A nanobody against a YolD-like family protein

The target was a YolD-like family protein from the Terrabacteria group, possibly a single domain of it.

Target sequence: MSRGMKKFLPFASLKEQALFLAEMQQQKKRVEKPTLSEDQCAEINRVLSEYTGETVLIYYYNRGFIKTHQAKIKKIDTLYKRLVFTDLTVSFTNLLHIEII

Starting nanobody: DVQLQASGGGSVQAGGSLRLSCVASQNLSGPPYLGWYRQVPGSQRERVALIPETSTIYAGSVEGRFTISRDNAKNSIYLQMNNLKPEDSAVYYCRAFYYRLYWGQGTQVTVSS

Co-folded model of the target and the binder:
Amino acid sequence: MSRGMKKFLPFASLKEQALFLAEMQQQKKRVEKPTLSEDQCAEINRVLSEYTGETVLIYYYNRGFIKTHQAKIKKIDTLYKRLVFTDLTVSFTNLLHIEII
Amino acid sequence: DVQLQASGGGSVQAGGSLRLSCVASQNLSGPPYLGWYRQVPGSQRERVALIPETSTIYAGSVEGRFTISRDNAKNSIYLQMNNLKPEDSAVYYCRAFYYRLYWGQGTQVTVSS
Repeated sequence: MSRGMKKFLPFASLKEQALFLAEMQQQKKRVEKPTLSEDQCAEINRVLSEYTGETVLIYYYNRGFIKTHQAKIKKIDTLYKRLVFTDLTVSFTNLLHIEII
Repeated sequence: DVQLQASGGGSVQAGGSLRLSCVASQNLSGPPYLGWYRQVPGSQRERVALIPETSTIYAGSVEGRFTISRDNAKNSIYLQMNNLKPEDSAVYYCRAFYYRLYWGQGTQVTVSS
């Protein structure tokens, strides 16, 4: 005679619950993607064209939020229109501002 | 549109302190990333202190002497400037990034020897 097997309940970690709550709070502050002026675009182009390896601070749009990143640029990829960092890639269309720090 | 009003500038002898205030027309939490910049006439504005998402950034020349802070209840940011030097003399501007950059009116800081 076989006995019933124990059932395992799905694990729901405290980390998963914390991430869900953080996302709900961020949804209250979601913004539409900004449209850059000609002056804003020109400033970004100037900084990238003059780049010589400095650490930069960027502001970029990501899925309803404006985020920042501080790093040296690994590659300015004009073919695929993106900035490549060690742990992040940002499309030029999502780049809102860049400055040398 | 975000409007920023900076105040607290003035004259002080070297070694002295000043505290700058900047009041924003909108809540400073969320996307607005805040900072202080300064400009000597004839020069470009230079970064003094920023509060991005996760850390505070200072210009090397002011690190250890200046402290940026914010008070969300008052929609305000502050720059505490200690051990002031004559080279700190400039017009100080607060800045916010909210969809784009917004600048406040400047407040003059003058440090005499």

The site was mainly a strand surface, formed by the target's Tyr59, Ile66, Thr68, Gln70, Leu96, His97 and Glu99, with Pro34 and Ile101 in loops. The nanobody laid Tyr33 and Phe97 against target Tyr59, while its Tyr37 and Arg95 made polar contacts with target Glu99. Numbering is sequential along each chain and follows no antibody scheme. All structures and effects on binding were computed, not measured.

1. G30D, in CDR1, was predicted to be neutral. Gly30 had no steady contact, whereas the aspartate formed a salt bridge with target Lys29, and framework Arg47 gained a hydrogen bond to the backbone of target Ile100. An ion pair at the edge of an interface may barely repay the cost of shedding water. The starting design remained the incumbent.

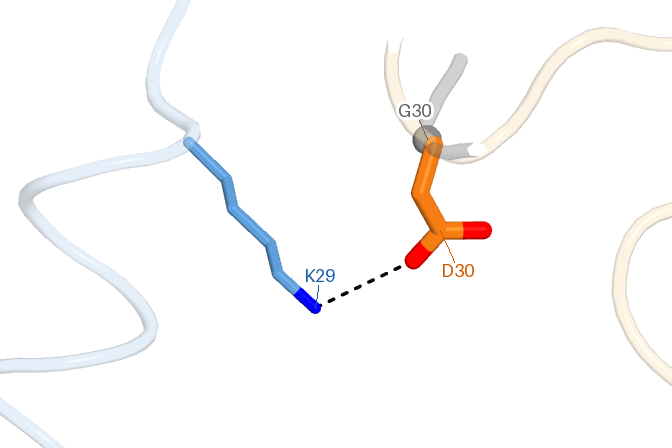
G30D beside target Lys29, with the old side chain gray, the new one orange and target residues blue, as in all close-ups. Each close-up shows one of several predicted models, with close polar atoms joined by dashes; only those that persist from model to model count as bonds in the text.

2. Y99D, in CDR3, left predicted affinity essentially unchanged and was not kept. The aspartate packed against target Pro34 as the tyrosine had, although binder Ile57 lost its contact with target Gln70. The aromatic ring was apparently dispensable here.

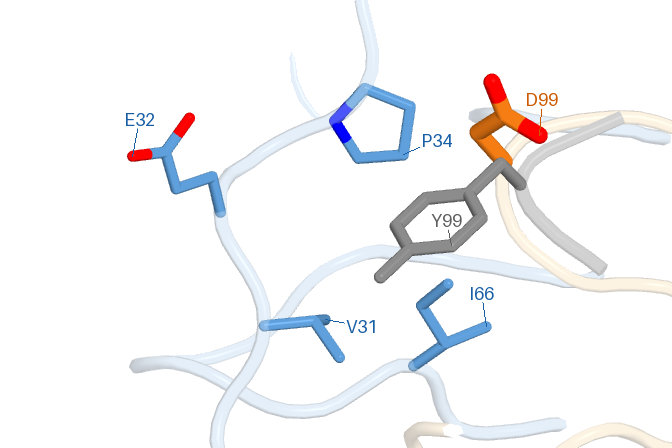
Y99D with target Val31, Glu32, Pro34 and Ile66.

3. E53T, in CDR2, was predicted to weaken binding and was discarded. Glu53 had lain against target Lys67, but the threonine variant could not be placed reliably on the target. Removing a negative charge beside a lysine may have been costly, although no salt bridge had been seen there.

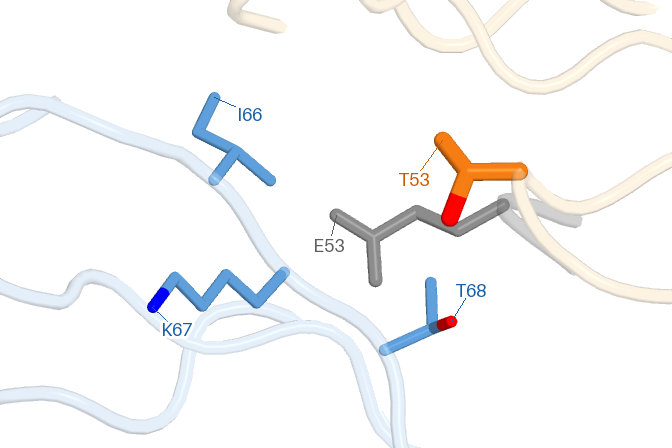
E53T overlaid on the earlier design's pose, with target Ile66, Lys67 and Thr68.

4. Y33W, in CDR1, had a negative predicted effect, so the tyrosine stayed. Tyr33 had packed against target Tyr59, Ile66 and Thr68 and hydrogen-bonded to the Ile66 backbone. With tryptophan, no convincing arrangement of the complex emerged. The larger indole may have been hard to fit among these neighbours.

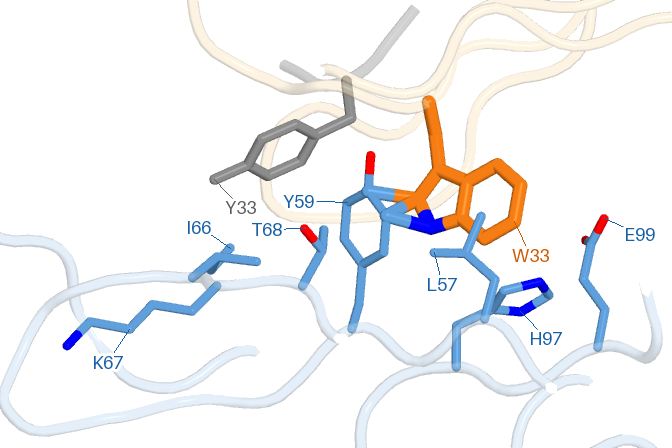
Y33W among target Leu57, Tyr59, Ile66, Thr68, His97 and Glu99.

5. Y99T was predicted to strengthen binding greatly and became the incumbent. Threonine preserved the packing on target Pro34, and the new contacts arose elsewhere: binder Arg47 bonded to the backbone of target Ile100, binder Pro52 met target Leu57, and binder Glu53 met target Thr68. A compact, uncharged residue may have let the nanobody seat better. Small size alone seemed insufficient, since aspartate at this position had brought no gain.

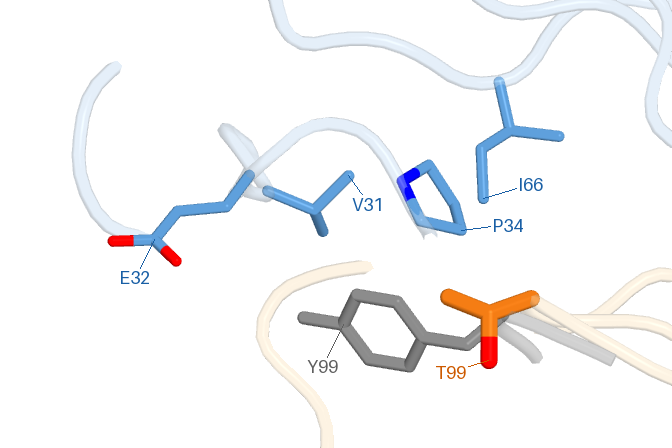
Y99T with target Val31, Glu32, Pro34 and Ile66.

6. With E53D, predicted affinity increased again, and the replacement joined Y99T in the incumbent. Glu53 had simply packed against target Thr68. Asp53 kept that packing and added hydrogen bonds involving the side chains and backbones of both residues, although binder Pro52 lost touch with target Leu57. Taken with E53T, this suggested a preference for a carboxylate, with the shorter one better placed to meet Thr68.

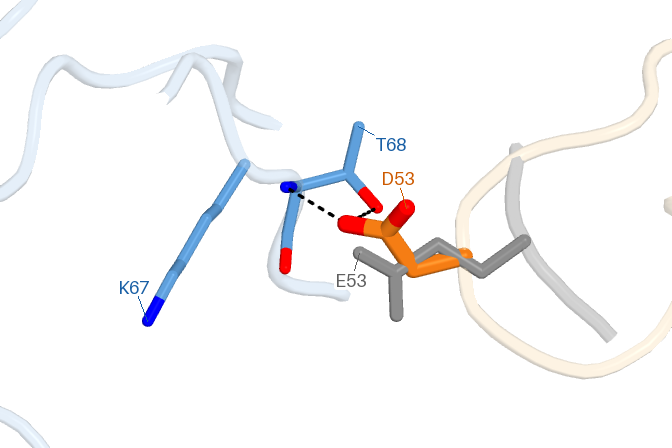
E53D with target Lys67 and Thr68.

7. L28I, in CDR1, was expected to give a weaker binder and was dropped. Neither isomer touched the target consistently. Binder Leu50 gained packing on target Leu57, while binder Tyr98 lost its contact with target Val31. The effect was presumably indirect, perhaps because branching next to the backbone altered the loop.

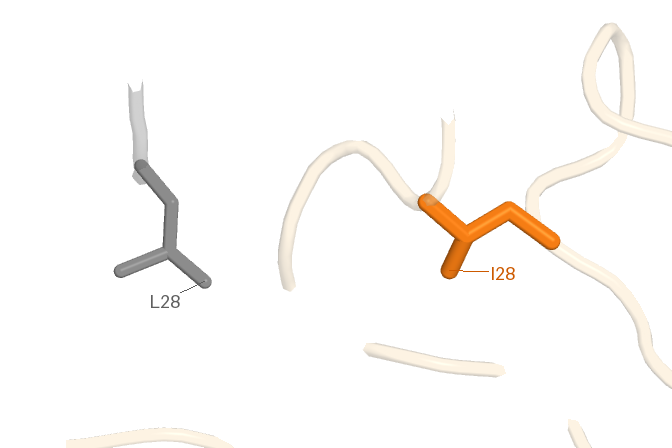
L28I, with the old binder overlaid on the new pose and no target residue near enough to draw.

8. P32A, also in CDR1, was predicted to be strongly deleterious and was rejected. Neither proline nor alanine made a steady contact here. Yet binder Asp53 lost its packing and a backbone hydrogen bond with target Thr68, and target Val31 exchanged binder Tyr98 for Pro31 as a partner. The proline's restricted backbone probably helped hold a loop shape on which other contacts depended.

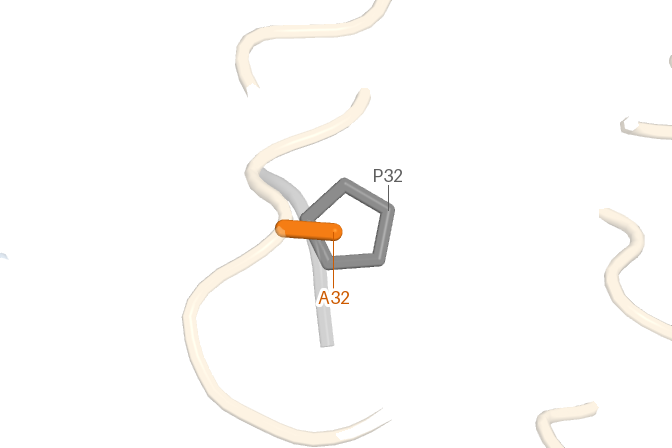
P32A, with no target residue close enough to be shown.

9. Y98F, in CDR3, made no appreciable difference to predicted binding, and the incumbent stood. Both rings packed against target Val31. A hydroxyl has little to offer a valine side chain, so its removal was plausibly harmless.

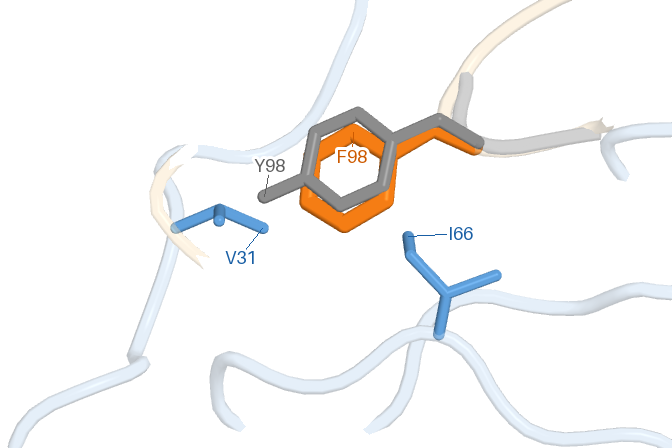
Y98F with target Val31 and Ile66.

10. For F97L, in CDR3, predicted affinity decreased sharply, and phenylalanine was retained. Its ring had packed against target Tyr59, Ile66, Leu96 and His97, whereas the leucine variant had no dependable binding pose. Hydrophobicity alone appeared inadequate: this patch, with its tyrosine and histidine rings, probably needed a broad, flat partner.

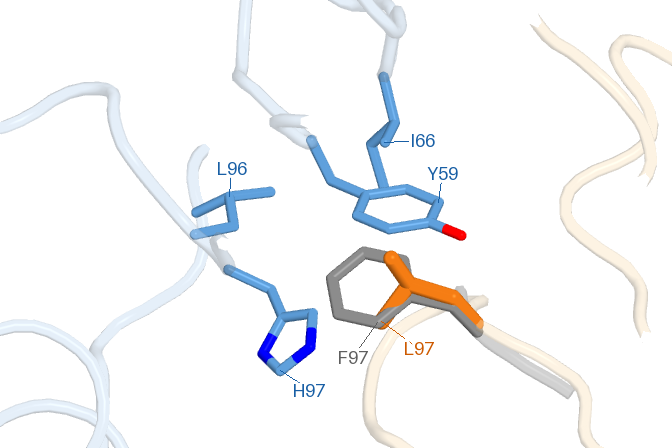
F97L overlaid on the earlier design's pose, with target Tyr59, Ile66, Leu96 and His97.

11. R100L, in CDR3, was expected to make a much weaker binder and was not adopted. Arg100 had only grazed target Gln40, yet without it the position of the nanobody became uncertain. So light a contact did not explain the loss; the arginine may have mattered through its charge or by supporting the loop.

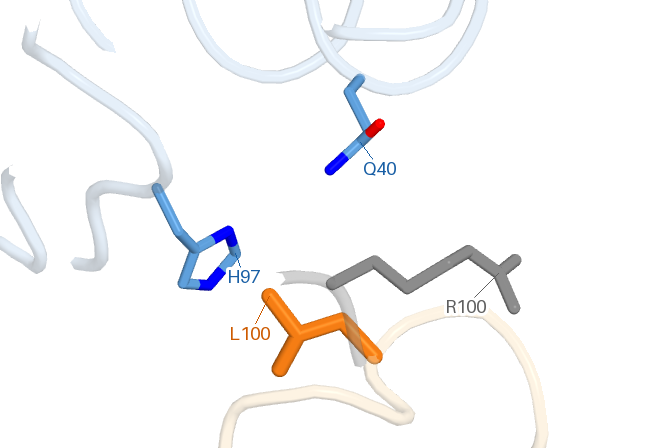
R100L overlaid on the earlier design's pose, with target Gln40 and His97.

12. The predicted effect of L50F, in CDR2, was negative, and it was set aside. Leu50 had sat just within reach of target Leu57, Tyr59 and Glu99. Phenylalanine packed properly against the first two, but binder Arg47 lost its hydrogen bond to the backbone of target Ile100. Filling this space may have displaced the neighbouring framework, at a cost greater than the local gain.

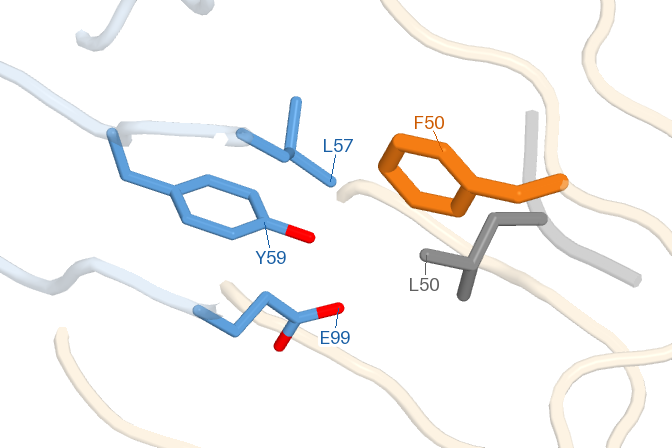
L50F with target Leu57, Tyr59 and Glu99.

13. I57F, in CDR2, was predicted to weaken binding markedly and went no further. The isoleucine had packed on target Gln70, while the phenylalanine found no lasting partner. Binder Asp53 also lost its packing and backbone-mediated hydrogen bonds with target Thr68. The ring seemed to disturb how CDR2 lay along the target strand.

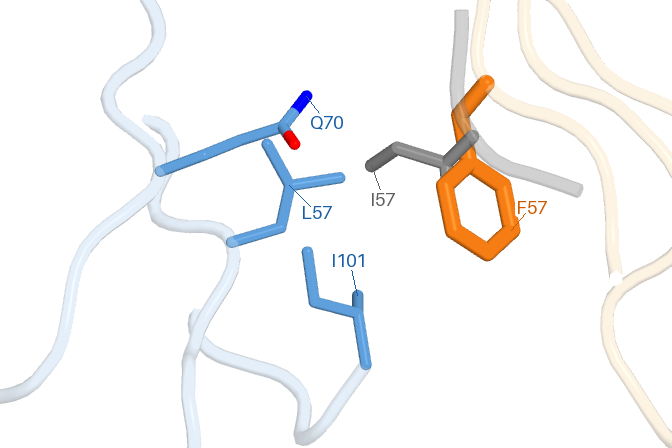
I57F with target Leu57, Gln70 and Ile101.

14. S29W, in CDR1, carried a large negative predicted effect and was discarded. Ser29 had brushed target Lys28, Lys29, Arg30 and Val31, and tryptophan made equally tenuous contacts with the last three. These small differences did not account for the outcome, though a bulky aromatic may have suited this exposed, basic stretch poorly.

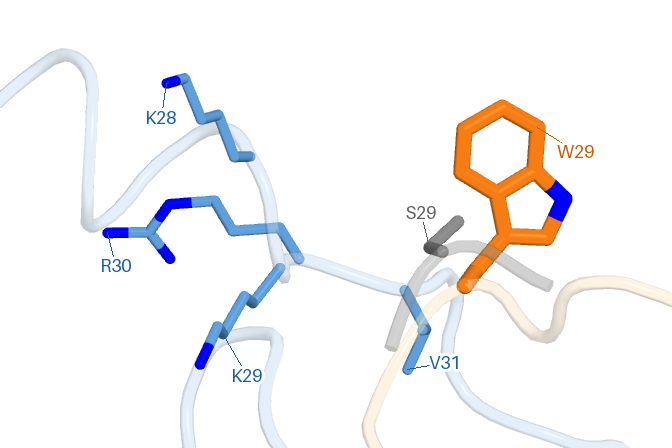
S29W with target Lys28, Lys29, Arg30 and Val31.

15. I57Q+F97G+Y98P was expected to be a far weaker binder, leaving the incumbent unchanged. It replaced the side chains that had packed on target Gln70, on the patch around target Tyr59 and on target Val31, and no credible pose remained. Losing the Phe97 ring was a plausible cause given F97L, and adjacent glycine and proline could have reshaped CDR3, but the three effects could not be separated.

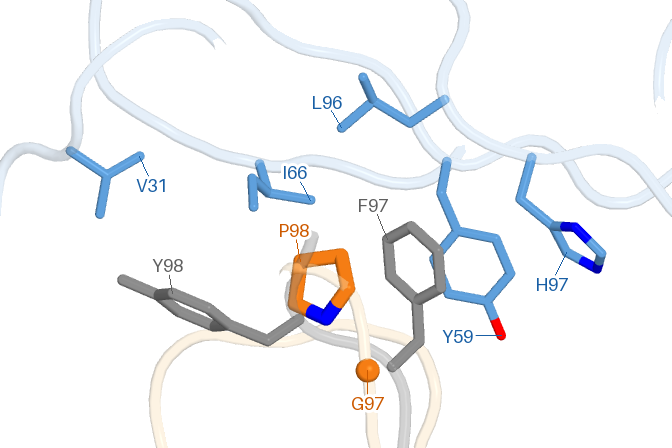
F97G+Y98P overlaid on the earlier design's pose, with target Val31, Tyr59, Ile66, Leu96 and His97.

16. Y33H was predicted to be deleterious and was not kept. Histidine preserved the packing on target Tyr59 and the hydrogen bond to the backbone of target Ile66, but no longer packed on Ile66 or Thr68. Binder Asp53 lost its backbone-mediated bonds with Thr68. New contacts from binder Pro52 to target Leu57 and binder Ser55 to target Gln70 apparently did not compensate for the surface the smaller ring left uncovered.

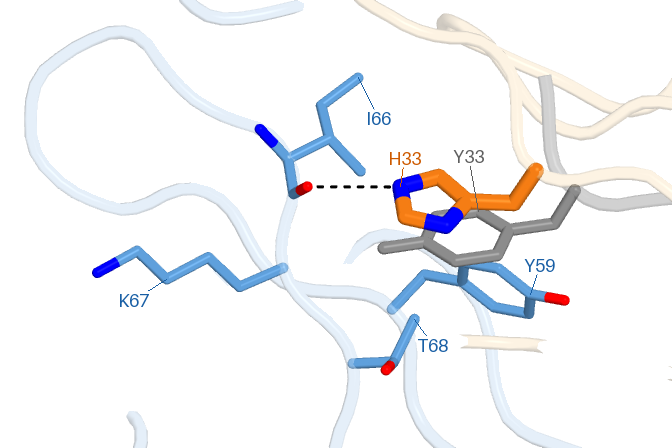
Y33H with target Tyr59, Ile66, Lys67 and Thr68.

17. P31A+Y33S+P52V was predicted to strengthen binding and became the incumbent. Binder position 31 made no steady contact before or after. Ser33 gave up the tyrosine's contacts with target Ile66 and Thr68, but packed against and hydrogen-bonded to target Tyr59. Binder Pro32 now packed on Tyr59 and Ile66, and Val52 added target Leu57 to the Thr68 contact that Pro52 had made. Binder Asp53 kept only its side-chain hydrogen bond to Thr68. Unlike in Y33H, neighbours seemed to take over the vacated surface, although no single replacement could be credited.

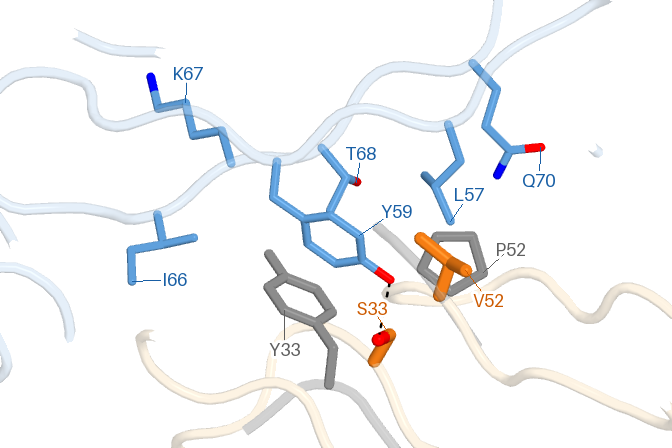
Y33S+P52V with target Leu57, Tyr59, Ile66, Thr68 and Gln70.

The best design overall was this last variant, P31A+Y33S+P52V+E53D+Y99T relative to the start. It was expected to be a much stronger binder than the starting nanobody, and its interface was modelled with confidence.

Final nanobody: DVQLQASGGGSVQAGGSLRLSCVASQNLSGAPSLGWYRQVPGSQRERVALIVDTSTIYAGSVEGRFTISRDNAKNSIYLQMNNLKPEDSAVYYCRAFYTRLYWGQGTQVTVSS

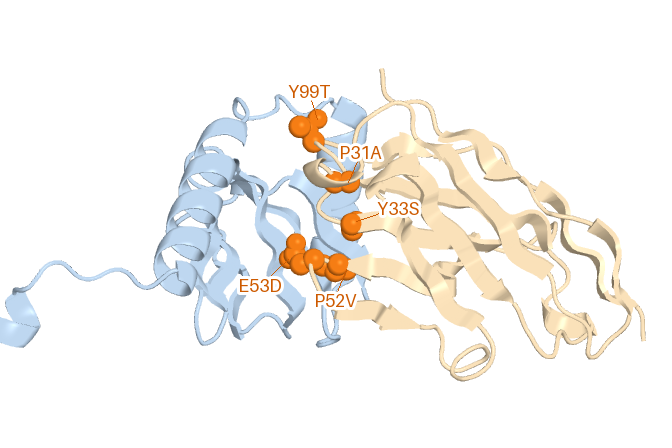
The final complex, with the target pale blue, the binder pale orange and side chains that differ from the start as orange spheres.

The predictions favored a binder built around target Tyr59. In the final model, binder Phe97 supplied an aromatic face against Tyr59 and target His97, Pro32 covered Tyr59 and Ile66, and Ser33 and Arg95 hydrogen-bonded to Tyr59. Target Glu99 was held by salt bridges from binder Arg47 and Arg95 and a hydrogen bond from Tyr37. These three and Leu101, which packed on target His97, were never varied, so their importance was inferred from contacts alone.

Around that core, the models preferred compact side chains on the binder: threonine at 99 against target Pro34 and Ile66, aspartate at 53 bonding to target Thr68, and isoleucine at 57, which finally rested on target Ile101. Serine at 33 and valine at 52 were supported only together and alongside Ala31, while either tyrosine or phenylalanine served at 98. The predictions argued against added bulk at binder positions 29, 33, 50 and 57, and against losing the Phe97 ring or the carboxylate at 53. They also favored keeping Leu28, Pro32 and Arg100, whose replacement lowered predicted affinity even though they had little or no target contact when tested.